Client: How can a binder grip a site made mostly of loops, where acidic side chains and exposed backbone lie among small hydrophobic patches? My target is the Ig-like V-type domain of chicken basigin.

Target: PQVVAYKKSEHGNEGDVGVLTCKSPSYPPVDHWAWYKSGQTVPLESSAGIYNISRTGNKTELRILKLNIEQDMGDYSCNGTNMKGSGSATVNLRV

Starting minibinder: SRLRNLANRLASLARVILRYFKKGKVTLKNAEKSIENEARSILRFARRRGILTPEFRRKIKEFVRDFKKILKKYAKTGKGGDKELERLIKELLS

The predicted pose of the binder on its target:
Amino acid sequence: PQVVAYKKSEHGNEGDVGVLTCKSPSYPPVDHWAWYKSGQTVPLESSAGIYNISRTGNKTELRILKLNIEQDMGDYSCNGTNMKGSGSATVNLRV
Amino acid sequence: SRLRNLANRLASLARVILRYFKKGKVTLKNAEKSIENEARSILRFARRRGILTPEFRRKIKEFVRDFKKILKKYAKTGKGGDKELERLIKELLS
Repeated sequence: PQVVAYKKSEHGNEGDVGVLTCKSPSYPPVDHWAWYKSGQTVPLESSAGIYNISRTGNKTELRILKLNIEQDMGDYSCNGTNMKGSGSATVNLRV
Repeated sequence: SRLRNLANRLASLARVILRYFKKGKVTLKNAEKSIENEARSILRFARRRGILTPEFRRKIKEFVRDFKKILKKYAKTGKGGDKELERLIKELLS
């Protein structure tokens, strides 16, 4: 599927919620989304007090619920998968 | 607390790593590197913010050491790990 970032760069303040968004207009629709932080080999997952990952329609959001400047700033990628394969995009988070 | 939040981040990553490791979706080498890298980042952050304590450093290092043992045992036996990981997480967050 074709996967694009809503914005290539997002900004958040320390202690606030950071929000990163990807979307895919492709058919068949994406049936599985994953978010990765640069340098990690496994995806981020929703956890109480840390991350919230959701989807609405053809979009997915990664919310980082209490931003830490040095830990959370940097590149993230979203990966969307359907029966035809996978696509990805990168979003930079500045804190 | 800020240290507890950092420990929760490490615990969350460990749960995901073990799950993916059991599915064959990440290698032992990469799983060990991932948890090591996160621990190093956490300790560096705590040091730069002036909140690092010897007890916190010890807990983080012991957690990583014991998590690697869980991964290696699963690699040899194909069994277990989930109960041990939750016990390690409880100790880390205590």

Consultant: Polar groups that give up water need well-placed partners, here supplied by two binder helices. The structures are predicted, and every effect on binding comes from a computed score rather than an experiment. Each variant is compared with the parent, the best design so far.

Client: What do N8R in helix 1 and N30Q in helix 2 do?

Consultant: They are predicted to be harmless, with no gain, so the parent stays. Arg8 rests against target Ile50, which Asn8 only grazes, while Gln30, like Asn30, hardly reaches target Thr41.

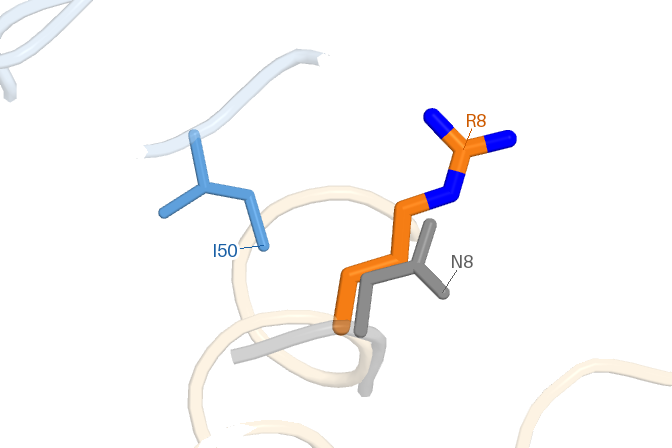
N8R beside target Ile50, with the old side chain gray, the new one orange and target residues blue. Here and below, any dashes link polar atoms that lie close in one sampled model; the description keeps to bonds found in a majority of the models.

Client: And R49N, in helix 2?

Consultant: It is expected to reduce affinity. Arg49 forms a salt bridge with target Glu14, which a short, neutral asparagine cannot reproduce. That loss is a plausible cause, though the variant has no reliable modelled placement.

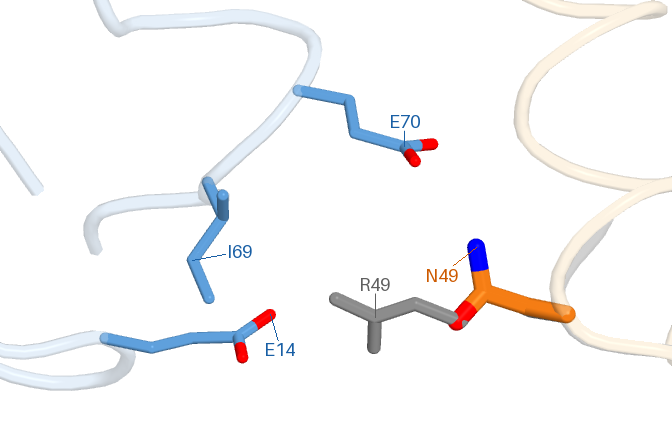
R49N laid onto the parent's pose, near target Glu14, Ile69 and Glu70.

Client: What about Y20K in helix 1 with S41Y in helix 2?

Consultant: The predicted effect is negative. Tyr20 lies against target Val42 and Pro43, and Ser41 skims target Gln71. The new arrangement is uncertain; either losing a ring or adding one in place of a small serine could be responsible.

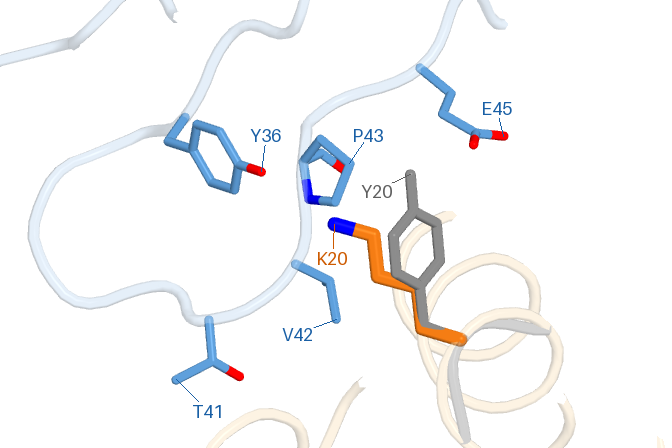
Y20K laid onto the parent's pose, near target Val42, Pro43 and Glu45.

Client: How does I17Y in helix 1 fare with S34D in helix 2?

Consultant: The pair is expected to enhance affinity and is carried forward. Ile17 only brushes target Val42, whereas Tyr17 packs against it and hydrogen-bonds to the side chain and backbone of target Thr41. Asp34 keeps serine's hydrogen bond to that threonine and adds one to its backbone. Both helices seem to hold this loop more closely, but the credit cannot be divided.

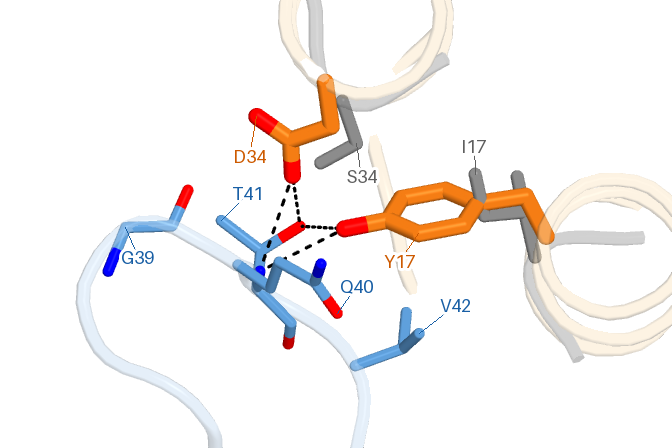
S34D and I17Y with target Gly39, Gln40, Thr41 and Val42.

Client: What happens with D34E?

Consultant: It is predicted to be severely damaging. Asp34 hydrogen-bonds to target Thr41, and with glutamate the binder cannot be placed confidently. The charge is unchanged, so the extra methylene probably pushes the carboxylate out of position.

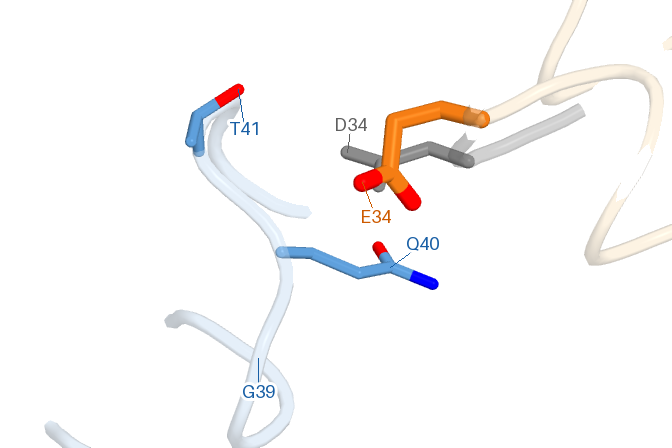
D34E beside target Gly39, Gln40 and Thr41.

Client: And D34E together with R48Q, further along helix 2?

Consultant: This is far inferior by the score. Arg48 has only marginal contact with target Glu70 in this parent, and the variant's contacts are unresolved. Disturbing Asp34 at target Thr41 could explain the whole loss, so we learn little about Gln48.

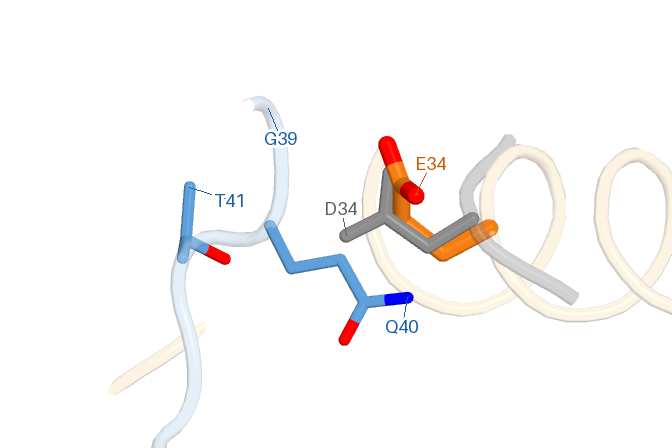
D34E near target Gly39, Gln40 and Thr41.

Client: What of R9A and V16L, both in helix 1?

Consultant: They are expected to reduce affinity sharply. Arg9 lies on target Ile50, hydrogen-bonds to the backbone of target Lys66 and pairs with the charge of target Asp72. Val16 meets target Val42 and Glu45. Alanine lacks arginine's reach and charge, but leucine might also fit poorly, and no dependable structure separates these possibilities.

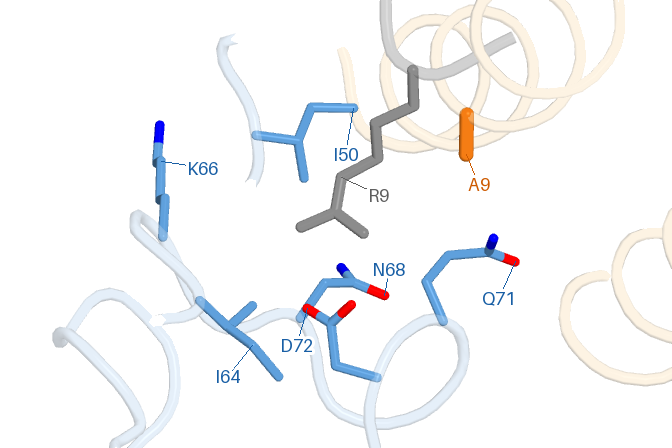
R9A among target Ile50, Lys66, Gln71 and Asp72.

Client: Suppose R19H in helix 1 is combined with F45M in helix 2?

Consultant: The predicted effect is strongly negative. The parent has a salt bridge from Arg19 to target Glu45, and Phe45 against target Asn68 and Glu70. The new contacts are uncertain, but histidine is mostly neutral and methionine lacks a flat face, so both may contribute.

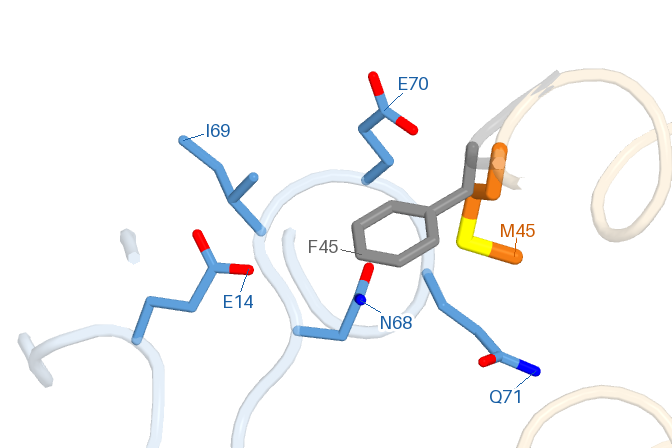
F45M near target Asn68, Ile69 and Glu70.

Client: What does E38H do in helix 2?

Consultant: It is inferior by the score. Both Glu38 and His38 hydrogen-bond to target Gln71, so the contacts do not explain the difference.

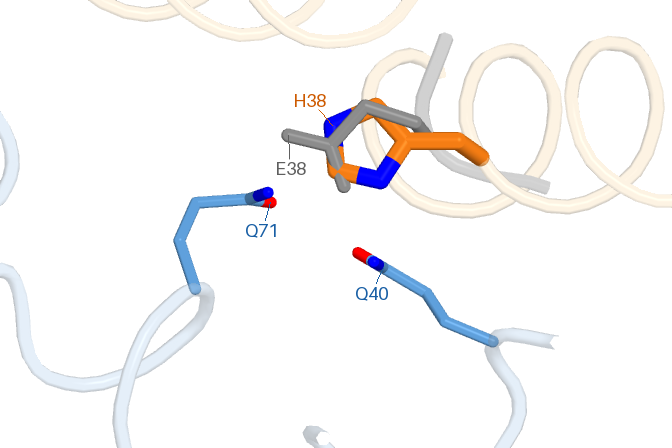
E38H with target Gln40 and Gln71.

Client: And Y17F?

Consultant: That is predicted to be very harmful. It removes just the hydroxyl through which Tyr17 bonds to target Thr41, and no convincing complex emerges. Perhaps a bulky ring suits this polar loop only when it brings a hydrogen-bonding group.

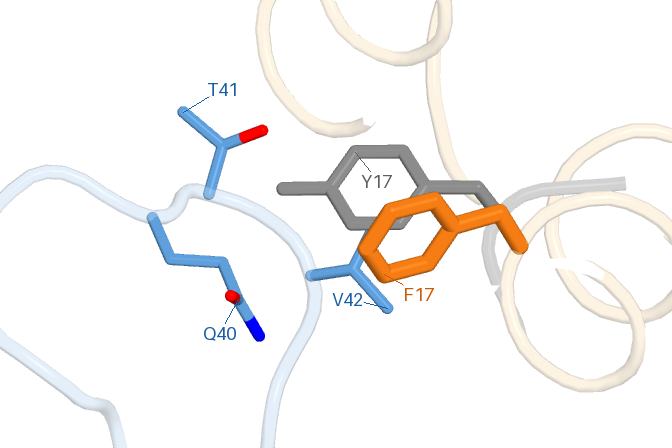
Y17F beside target Gln40, Thr41 and Val42.

Client: How about D34Y with F45I?

Consultant: The variant is far inferior by the score. It replaces the compact carboxylate at target Thr41 with a large ring, and the ring on target Asn68 and Glu70 with a branched chain. Either shape could be a poor match, though the resulting geometry is unclear.

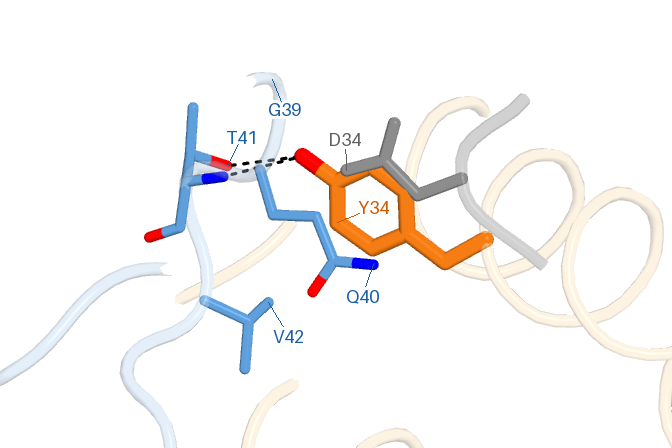
D34Y with target Gly39, Gln40, Thr41 and Val42.

Client: What follows from S12D and V16K in helix 1?

Consultant: They are predicted to be tolerated, leaving the parent in place. Asp12 loses serine's hydrogen bond to target Ser47. Lys16 still meets target Val42, trading contact with target Glu45 for a bond to the backbone of target Pro43. Binder Arg9 leaves target Ile50, Lys66 and Asp72 for target Gln71 and the like-charged Lys37. The contacts leave it unclear why so much rearrangement costs so little.

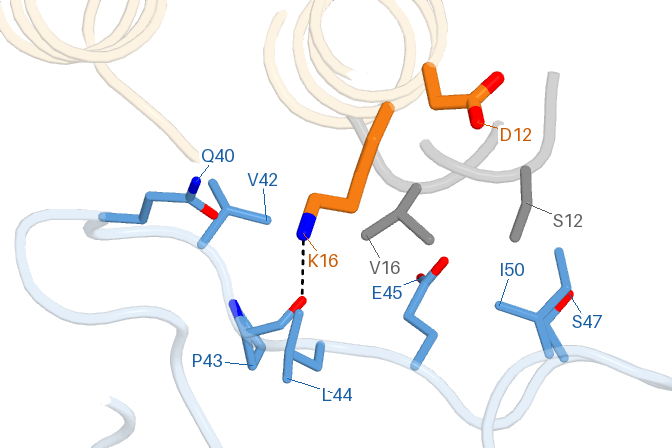
V16K and S12D near target Val42, Pro43, Glu45 and Ser47.

Client: And N8R paired with F45M?

Consultant: This pair is predicted to be harmful. Binder position 8 stays at the fringe of target Ala48 and Ile50. Met45 keeps contact with target Glu70 but exchanges target Asn68 for Gln71. Binder Leu6 and Arg9 also gain contact with that glutamine, while Arg9 loses its bond to target Lys66 and binder Arg49 its bridge to target Glu14. Methionine is the likelier cause, though it is not isolated.

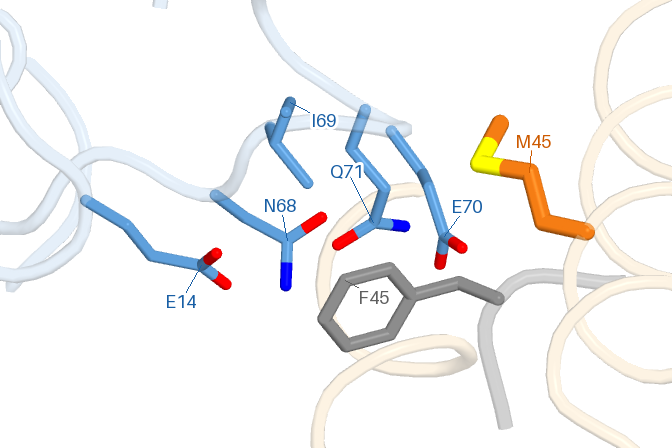
F45M among target Glu14, Asn68, Glu70 and Gln71.

Client: What about F45Y?

Consultant: It is expected to enhance affinity greatly, and this variant becomes the parent. Phe45 sits on target Asn68 and Glu70; Tyr45 sits on target Asn68 and Ile69 and hydrogen-bonds to target Glu14. Binder Arg9 also gains contacts with target Asn68 and Gln71. The likely advantage is that the ring still packs while its new hydroxyl finds a carboxylate partner.

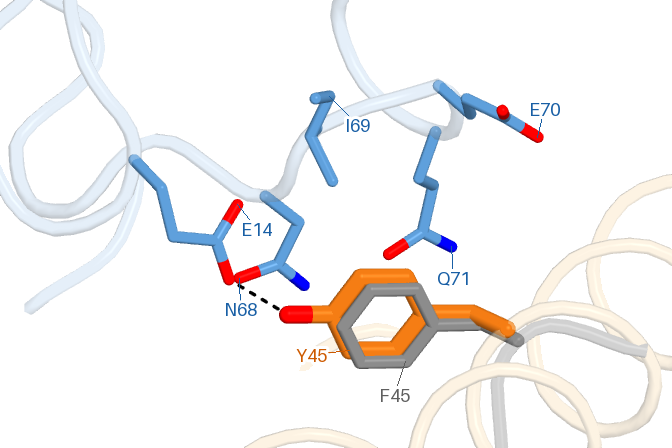
F45Y with target Glu14, Asn68, Ile69 and Glu70.

Client: How do Y17L and Y20V fare?

Consultant: They are predicted to be highly damaging. Both smaller residues still touch target Val42. However, Leu17 cannot bond to the backbone of target Thr41, and Val20 gives up packing with target Pro43 and a hydrogen bond to target Glu45. New packing by binder Val16 and Asp34 apparently fails to compensate.

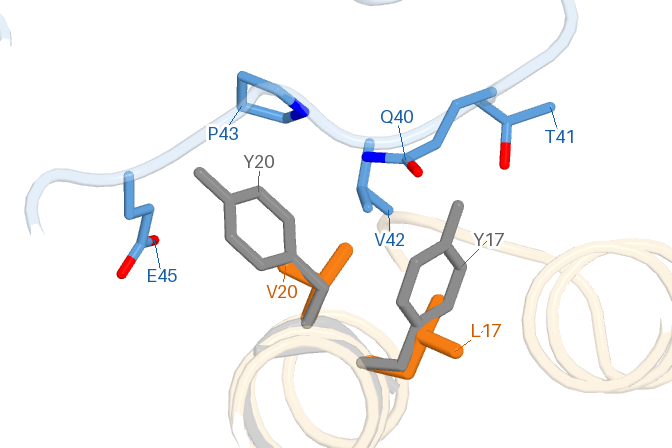
Y20V and Y17L beside target Thr41, Val42, Pro43 and Glu45.

Client: And R9F with I42Q, the latter in helix 2?

Consultant: The predicted effect is large and negative. Binder Ile42 scarcely meets target Gln71, whereas Arg9 makes polar links to target Lys66, Gln71 and Asp72 that phenylalanine cannot supply. Their loss may matter, but with no trustworthy placement, a cost from Gln42 remains possible.

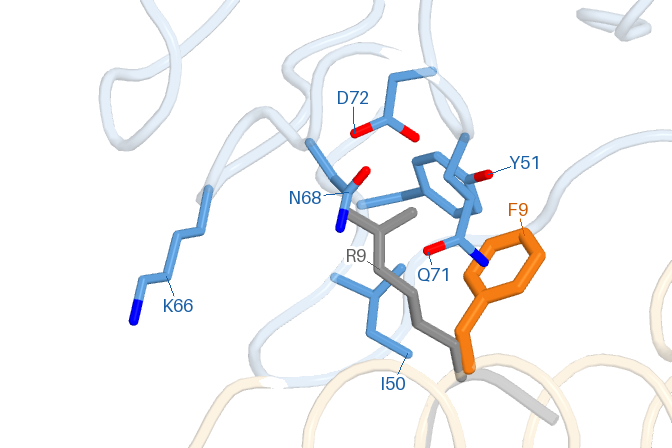
R9F among target Ile50, Lys66, Gln71 and Asp72.

Client: What do Y17I and R48Y do together?

Consultant: The variant is far superior by the score, and both substitutions are kept. Ile17 stays against target Val42 but loses the backbone bond to target Thr41. Tyr48 packs against target Ile69, replacing arginine's salt bridge to target Glu70. Binder Leu13 and Asp34 now meet target Gln40, and binder Val16 meets target Val42. Better packing may outweigh the lost polar links, although neither substitution is isolated. The Tyr17 hydroxyl is evidently dispensable in this setting.

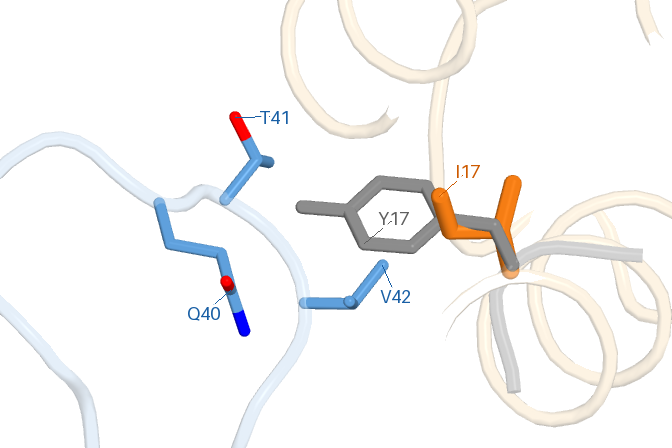
Y17I near target Gln40, Thr41 and Val42.

Client: What about N8G with R9Q?

Consultant: They are expected to reduce affinity markedly. Asn8 only skirts target Ala48 and Ile50, while Arg9 engages target Ile50, Lys66, Gln71 and Asp72. The variant's position is doubtful. Glutamine is shorter than arginine and uncharged, and glycine could also loosen the helix.

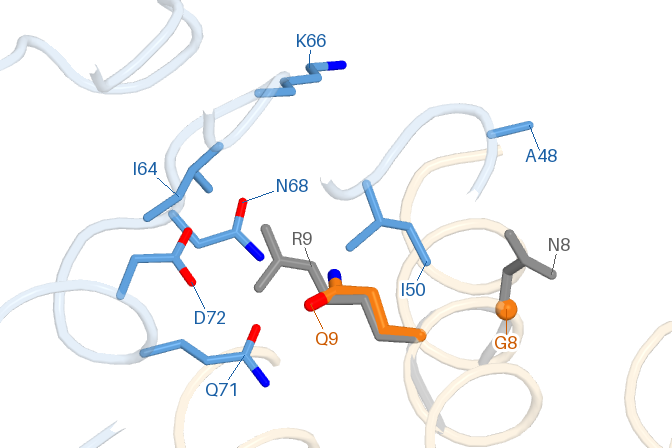
R9Q and N8G laid onto the parent's pose, near target Ala48, Ile50, Lys66 and Asp72.

Client: And N30K with D34A?

Consultant: The combination is predicted to be very harmful. Lys30, like Asn30, rests on target Thr41. Ala34 hardly reaches that residue, losing aspartate's hydrogen bonds to its side chain and to the backbone of target Thr41 and Val42. Binder Leu13, Tyr20 and Val26 lose contacts too. This suggests that Asp34 steadies the loop for its neighbours, though Lys30 may share the blame.

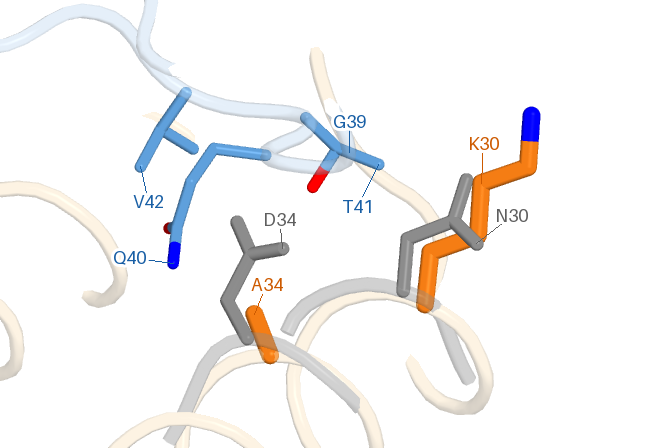
D34A and N30K with target Gly39, Gln40, Thr41 and Val42.

Client: Which design comes out best overall?

Consultant: The one carrying S34D, F45Y and R48Y, with binder position 17 back at isoleucine. It is far superior to the start by the score, and its interface is predicted with confidence.

Its sequence: SRLRNLANRLASLARVILRYFKKGKVTLKNAEKDIENEARSILRYARYRGILTPEFRRKIKEFVRDFKKILKKYAKTGKGGDKELERLIKELLS

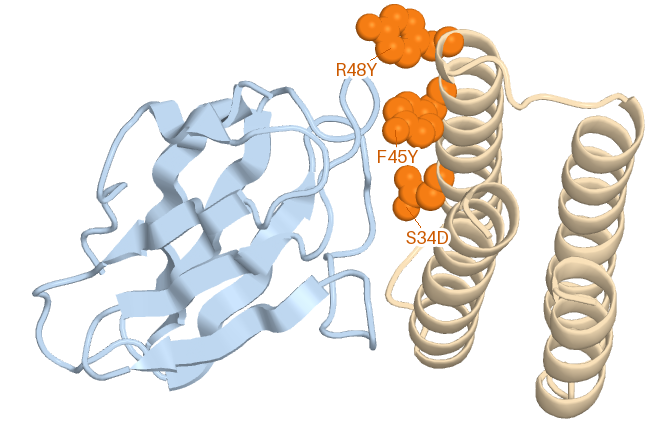
The whole final complex, with the target pale blue, the binder pale orange and side chains that differ from the start as orange spheres.

Client: So what does this target want from a binder?

Consultant: The predictions most clearly favor a short carboxylate, Asp34, at the loop around target Thr41, and a hydroxyl-bearing ring, Tyr45, that lies on target Asn68 and Ile69 while reaching Glu14. Single substitutions also favor Glu38 over histidine and Arg49 over asparagine, although the Arg49 salt bridge is absent from the final model.

Paired substitutions give less direct support to a long cation, Arg9, near target Asp72; Arg19 near target Glu45; Ile17 and Tyr20 over the target's Val42 and Pro43 patch; and Tyr48 on target Ile69. Binder positions 8, 12, 16 and 30 each tolerate some change.

On the binder, the predictions argue against lengthening Asp34 or removing its polar group, putting phenylalanine at 17, and, more tentatively, neutralizing Arg9 or giving up the rings at 20 and 45.